Side-chain swaps in a minibinder against the ribonuclease P protein component

A surface that mixes arginine and lysine with exposed hydrophobic side chains and backbone groups poses a chemical problem: a binder has to cover the nonpolar parts without leaving charges or hydrogen-bonding groups buried and unpaired. The ribonuclease P protein component of Synechococcus sp. presented such a site, built from helices and strands, to a helical minibinder of 68 residues.

Target sequence: MALPRCHRLRQRDRFPALYRGGRKLSTPSLLLRWLPQAEIESVNESRFAIVISLKVHKRAVRRNRLRRRLQAALLRLRDRLRPGFDGLLTVKPGLDLDTSTSQFLQELEDLLTRAEIIHGRQ

Starting binder sequence: SEKAINAAIDRLFAMMKESAREGFSGEHQRAFKAQVKKDQRELPENADIFKHIYAIYMQEAEEAAANQ

Predicted starting complex, target first:
Amino acid sequence: MALPRCHRLRQRDRFPALYRGGRKLSTPSLLLRWLPQAEIESVNESRFAIVISLKVHKRAVRRNRLRRRLQAALLRLRDRLRPGFDGLLTVKPGLDLDTSTSQFLQELEDLLTRAEIIHGRQ
Amino acid sequence: SEKAINAAIDRLFAMMKESAREGFSGEHQRAFKAQVKKDQRELPENADIFKHIYAIYMQEAEEAAANQ
Repeated sequence: MALPRCHRLRQRDRFPALYRGGRKLSTPSLLLRWLPQAEIESVNESRFAIVISLKVHKRAVRRNRLRRRLQAALLRLRDRLRPGFDGLLTVKPGLDLDTSTSQFLQELEDLLTRAEIIHGRQ
Repeated sequence: SEKAINAAIDRLFAMMKESAREGFSGEHQRAFKAQVKKDQRELPENADIFKHIYAIYMQEAEEAAANQ
């Protein structure tokens, strides 16, 4: 399932900043680069783009399957997302190609909690 | 250095924007791949960044082709 529009990071002008100076956090399968959104006086939902390196798999069909699983995991965390962040999620080479949505959810929850992009459960 | 890496990143995203405007033609795709290879040779310690940017490019090109 694709992310809703309000959570999609589509502005290409934002990507250079994420690579130049984005903060970084990792799990075994994922890398997060993230920054606060540029506009301090306007608050939008946090937005994400997902990148799957060709080194993960050469075939687009396989990369798209992984992308859909990661998107589904992110949607399960939607209600906990703080607004105002742009994030780039990269799937690392060497991951288990059978990684399920639930496995992605565990790693994604860890990443987003450590980045303070989601509220911890109280 | 950081200036060289940042210039390479900015160049690649500018090329990506131009390629998207022109429909990801074969000429633009070949030029982008060649620039990525050049950047990897000249800045080998940062090759992972350029691989990730190339992955973004190919993802955009594949999506554009699927929407034809």

All structures and effects on binding described here were computed, not measured. Each mutant was made from the best design so far and compared with it, and every swap was in the binder.

With Glu62Ile in place, the binder was predicted to hold the target far more loosely. Glu62, in the binder's third helix, had formed a salt bridge with target Arg63, which isoleucine cannot do. The mutant could not be placed on the target with confidence, so the lost charge pair was only a likely cause. Glu62 was retained.

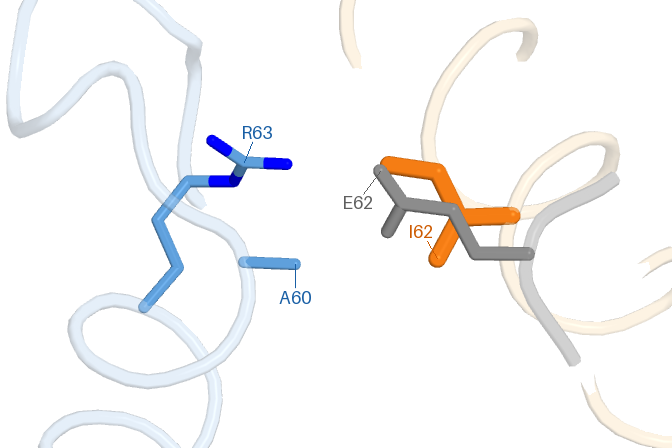
Glu62Ile beside target Ala60 and Arg63, with the old side chain in gray, the new one in orange and target residues in blue. These views use one predicted model apiece and draw its polar contacts as dashes; the text counts only contacts that most of the models share.

In silico, Ala55Ser raised affinity for the target. Ala55, in the third helix, had rested against target Ser53, whereas serine formed a hydrogen bond with the backbone of target Leu54. Elsewhere, binder Glu62 gained contact with target Ala60, binder Gln59 lost its hydrogen bond to target Arg67, and binder Glu60 stopped packing against target Arg12. A hydroxyl that paired with the backbone while adding little bulk probably outweighed those losses. Ser55 was carried forward.

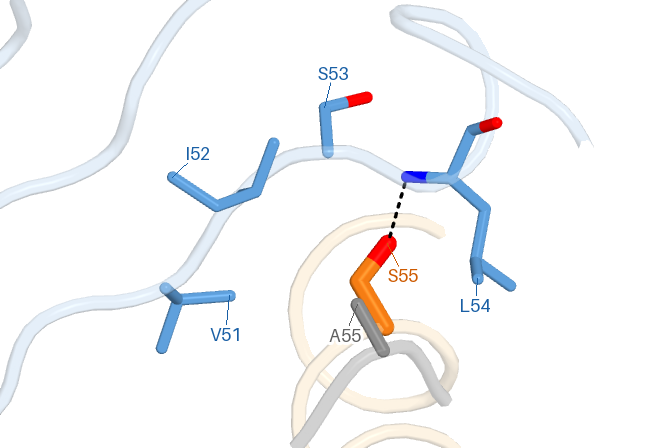
Ala55Ser with target Val51, Ile52, Ser53 and Leu54.

Predicted binding under Gln59Lys was severely impaired. Gln59, in the third helix, had hydrogen-bonded to the backbone of target Ile50 and Ile52. An amide can both donate and accept hydrogen bonds, which suits a strand edge, while lysine only donates and would bring positive charge near target Arg67. No reliable pose emerged to test this reading, and the swap was dropped.

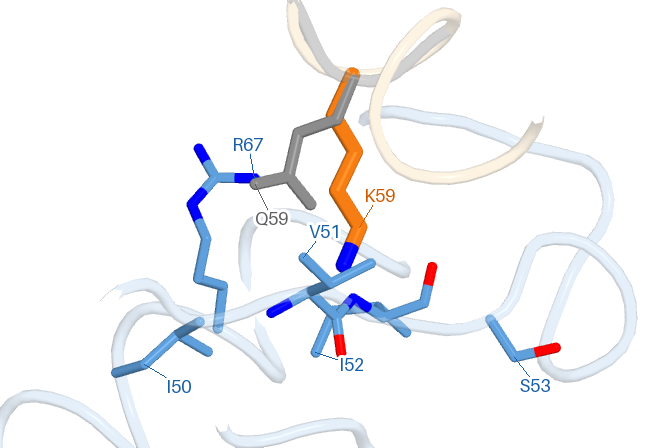
Gln59Lys laid onto the earlier design's pose, with target Ile50, Ile52 and Arg67 among the residues drawn.

The sequence containing Asn6Gln/Glu63Trp was modelled as binding far more loosely. Asn6, in the first helix, had lain against target Arg20, and Glu63, in the third, had only grazed target Arg67. Both swaps added bulk, but the mutant's placement was uncertain and their effects could not be separated. Neither was kept.

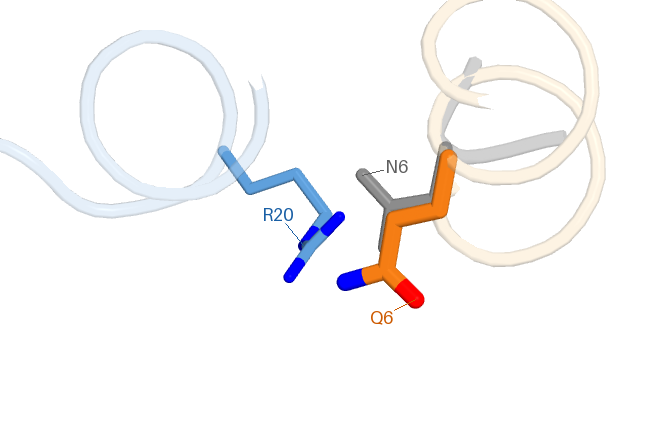
Asn6Gln beside target Arg20.

Swapping in Ile5Lys/Glu60Phe left the design a stronger predicted binder. Ile5, in the first helix, had made no consistent contact, and lysine there lightly brushed target Tyr19 and Arg20. In the third helix, position 60 exchanged a salt bridge with target Arg12 for packing against both Arg12 and Phe15, while binder Ile56 lost contact with that phenylalanine. An aromatic ring can lie well against such side chains, but the gain could not be assigned to either swap alone. Both were carried forward.

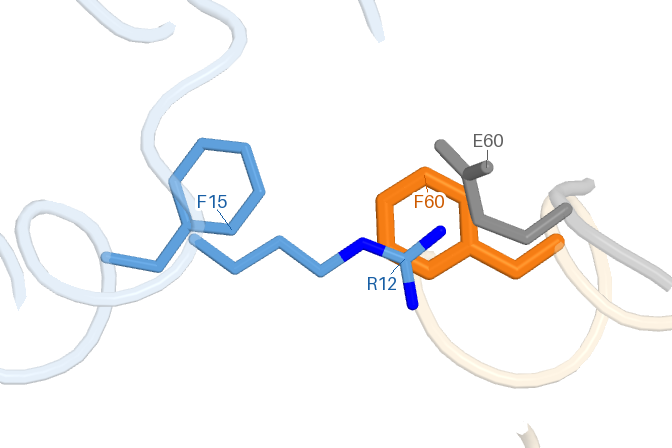
Glu60Phe with target Arg12 and Phe15.

Benchmarked against the best design so far, Ser55Ile/Gln59Arg ranked far lower for predicted binding. Ile55 touched target Val51 and Ser53 but lacked serine's hydrogen bond, and Arg59 gave up glutamine's backbone bonds and sat close to the like charge of target Arg67. New contacts elsewhere, including a salt bridge from binder Asp48 to target Lys55, did not compensate. Lost backbone pairing and repulsion may both have contributed, and the pair was discarded.

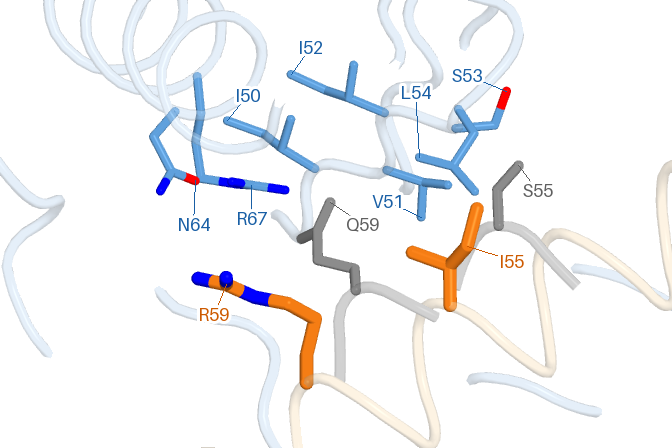
Ser55Ile/Gln59Arg with target Ile50 through Leu54, Asn64 and Arg67.

Once Asn6Ser was introduced, the binder was expected to bind more loosely. Serine still lay against target Arg20, as asparagine had, and binder Ile56 regained contact with target Phe15. The contacts therefore did not explain the decline. Asn6 stayed.

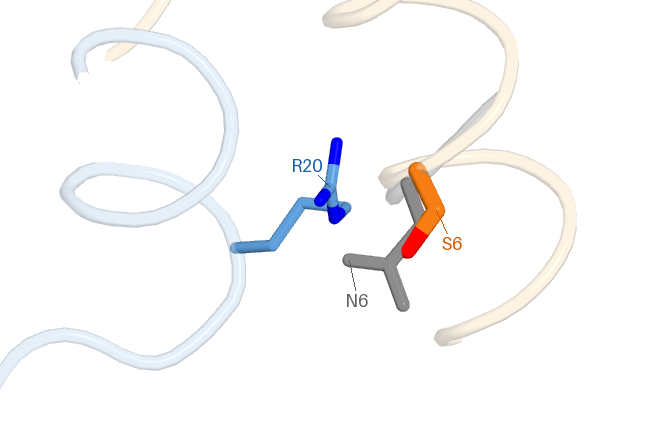
Asn6Ser beside target Arg20.

In silico, Phe60Gln left affinity about the same. Glutamine made no stable contact where the ring had met target Arg12 and Phe15. Binder Ile56 again reached target Phe15, and binder Gln59 lost its bond to the target Ile52 backbone. The ring thus seemed dispensable, suggesting that the earlier paired gain owed something to Lys5 or to the removal of glutamate. Phe60 remained in place.

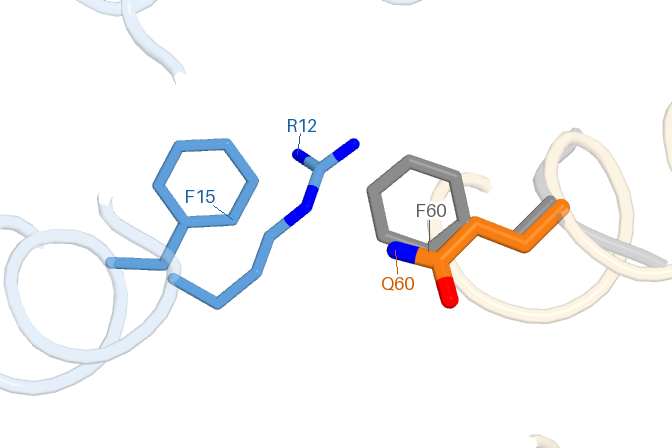
Phe60Gln with target Arg12 and Phe15.

Computed binding under Asp10Trp/Ser55Met was greatly impaired. Asp10, in the first helix, had formed a salt bridge with target Arg20, and Ser55 had bonded to the target Leu54 backbone. Large, mostly nonpolar replacements would be unlikely to preserve either interaction, but the mutant had no trustworthy pose and neither swap could be singled out. Both were rejected.

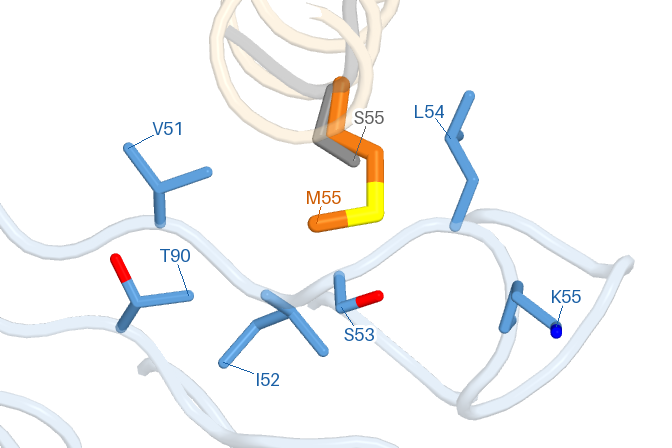
Ser55Met laid onto the earlier design's pose, with target Val51 through Lys55 and Thr90.

The sequence containing Lys51Glu was predicted to bind more tightly. Lys51, in the third helix, had placed its positive charge next to target Lys55. Glutamate kept contact with that lysine and added a hydrogen bond to target Ser53, while binder His52 settled against target Thr90 and binder Ser55 against target Ser53. Relief of repulsion, together with the new bond, was the likely explanation. Glu51 was carried forward.

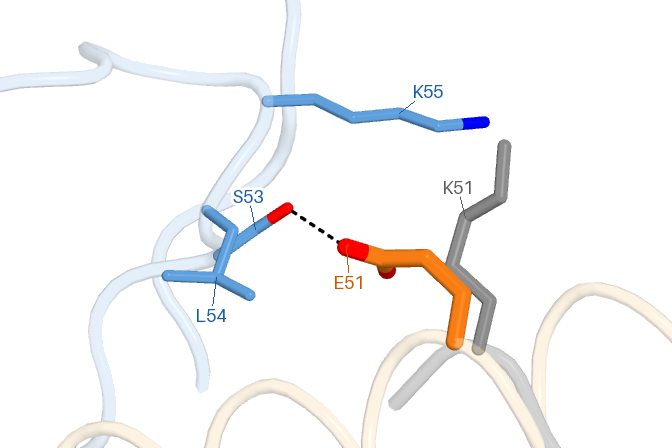
Lys51Glu with target Ser53, Leu54 and Lys55.

Swapping in Asn6Trp made the design a far weaker predicted binder. The contact between position 6 and target Arg20 disappeared, tryptophan found no lasting partner, and the binder adopted a different pose. Taken with the serine result, this suggested a preference for asparagine's particular size and polarity, and Asn6 was kept.

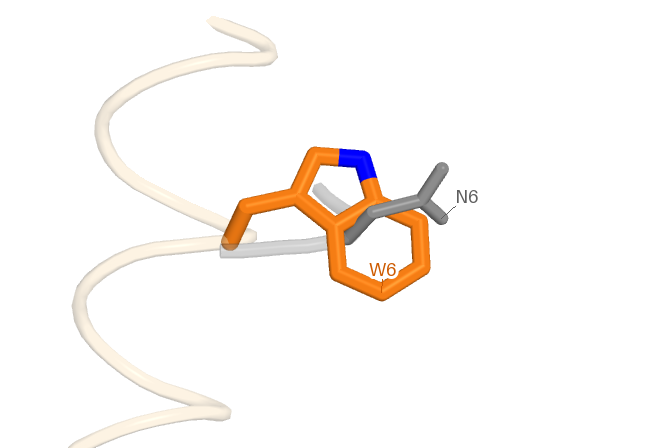
Asn6Trp with the old binder laid onto the new pose and no target residue near enough to draw.

Against the best design so far, Ile56Leu ranked higher for predicted binding. Ile56, in the third helix, had contacted target Phe15, Tyr19 and Val51. Leucine kept only Phe15 and Val51, and binder His52 also lost contact with target Tyr19. Added contacts could not account for the gain, although moving the branch point away from the backbone may have improved the fit or favored the helix. Leu56 was carried forward.

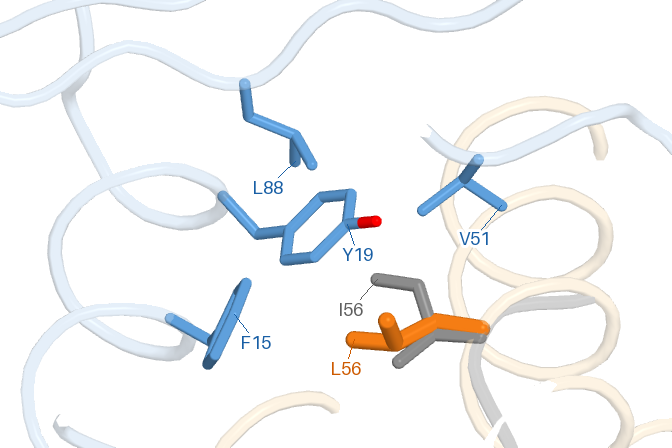
Ile56Leu with target Phe15, Tyr19, Val51 and Leu88.

With Ile53Trp in place, the binder was modelled as binding more loosely. Ile53, in the third helix, had rested on target Tyr19, and tryptophan extended to Phe15 and Pro16 as well. Binder Phe13, however, exchanged its contacts with target Phe15 and Tyr19 for target Arg12 and Asp13. The indole appeared to displace a well-placed ring toward charged residues, so its wider reach came at a cost. Ile53 was retained.

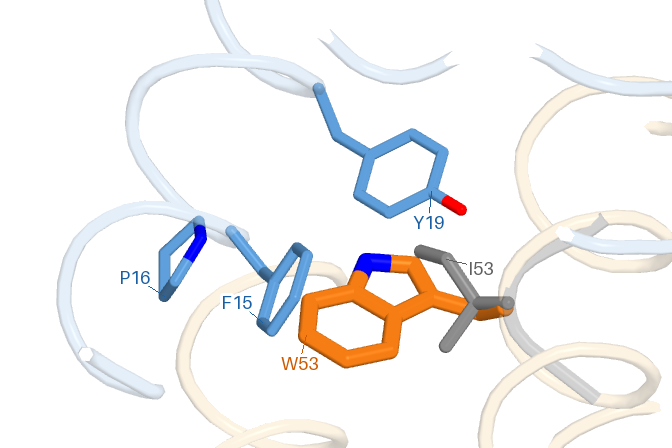
Ile53Trp with target Phe15, Pro16 and Tyr19.

In silico, His52Glu did not appreciably alter affinity. His52, in the third helix, had hydrogen-bonded to target Arg33 and lain against Thr90. Glutamate formed a salt bridge with the same arginine and leaned on target Tyr19 instead. The charge pair may have been offset by the cost of removing water from a carboxylate. The swap was not adopted.

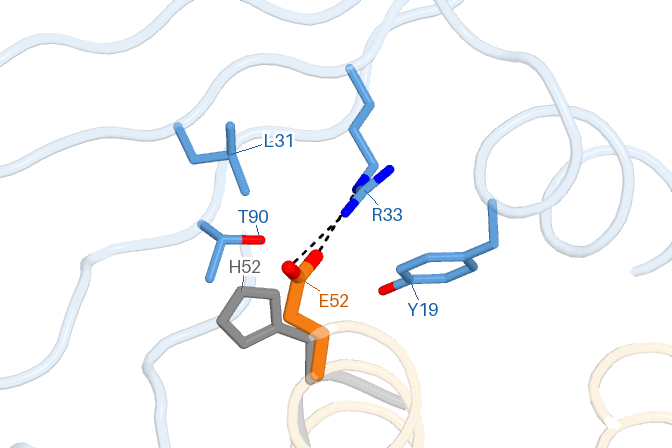
His52Glu with target Tyr19, Leu31, Arg33 and Thr90.

Predicted binding under His52Asp was essentially preserved. Aspartate likewise replaced histidine's contacts with a salt bridge to target Arg33 and packing against target Tyr19. The position seemed to tolerate polar partners for that arginine despite differences in length and charge. His52 stayed.

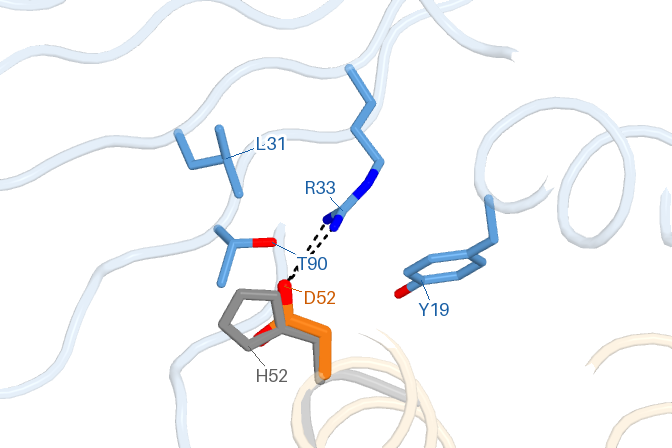
His52Asp with target Tyr19, Leu31, Arg33 and Thr90.

The sequence containing Tyr54Phe/Glu63Ile, both in the third helix, was computed to bind far more loosely. Binder Tyr54 had lain against target Leu54, but the mutant took a different pose in which Phe54 met target Phe15 and Val51. Ile63 lost the faint contact that glutamate had made with target Arg67. Both mutants that replaced Glu63 fared badly, hinting that its charge mattered near this basic surface, but it was never changed alone. Neither swap was kept.

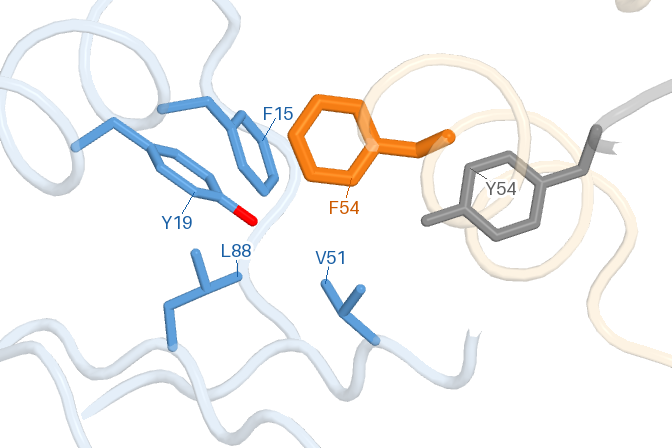
Tyr54Phe with the old binder laid onto the new pose, near target Phe15, Tyr19, Val51 and Leu88.

The best design overall carried Ile5Lys/Lys51Glu/Ala55Ser/Ile56Leu/Glu60Phe. It ranked far above the start for predicted binding, and its interface was modelled with confidence.

Final binder sequence: SEKAKNAAIDRLFAMMKESAREGFSGEHQRAFKAQVKKDQRELPENADIFEHIYSLYMQFAEEAAANQ

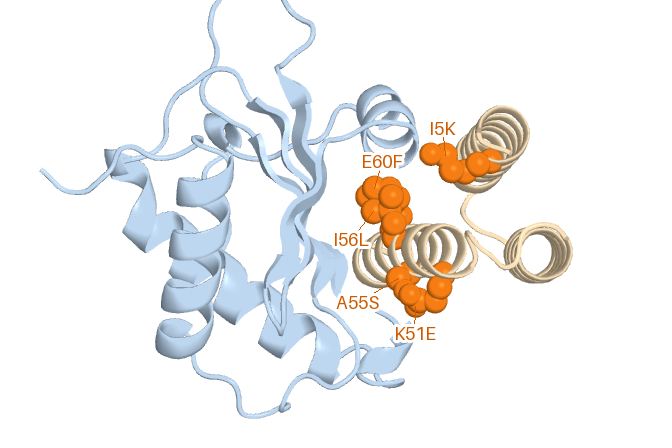
The whole final complex, with the target in pale blue, the binder in pale orange and side chains that differ from the start as orange spheres.

Overall, the predictions favored a hydrophobic center bordered by specific polar partners. Binder Ile9, Phe13, Ile49, Ile53 and Leu56 covered the patch formed by target Phe15, Pro16, Tyr19 and Val51, with leucine preferred over isoleucine at 56 and isoleucine over tryptophan at 53. The target backbone from Ile50 to Leu54 was best served by neutral hydrogen-bonding side chains, namely serine at binder position 55 and glutamine at 59. Acidic residues at binder positions 10, 51 and 62 suited target Arg20, Lys55 and Arg63, respectively, and asparagine was the best residue tried at 6. Binder position 52 accepted histidine or either acid, and position 60 accepted phenylalanine or glutamine in designs carrying Lys5, which in the final complex bonded to the backbone of target Arg20.

The predictions disfavored positive charge beside target Lys55 or Arg67, nonpolar replacements for residues making the backbone hydrogen bonds or the Arg63 salt bridge, and large rings that displaced a neighbor or changed the pose. They also showed that additional contacts alone did not make a stronger predicted binder.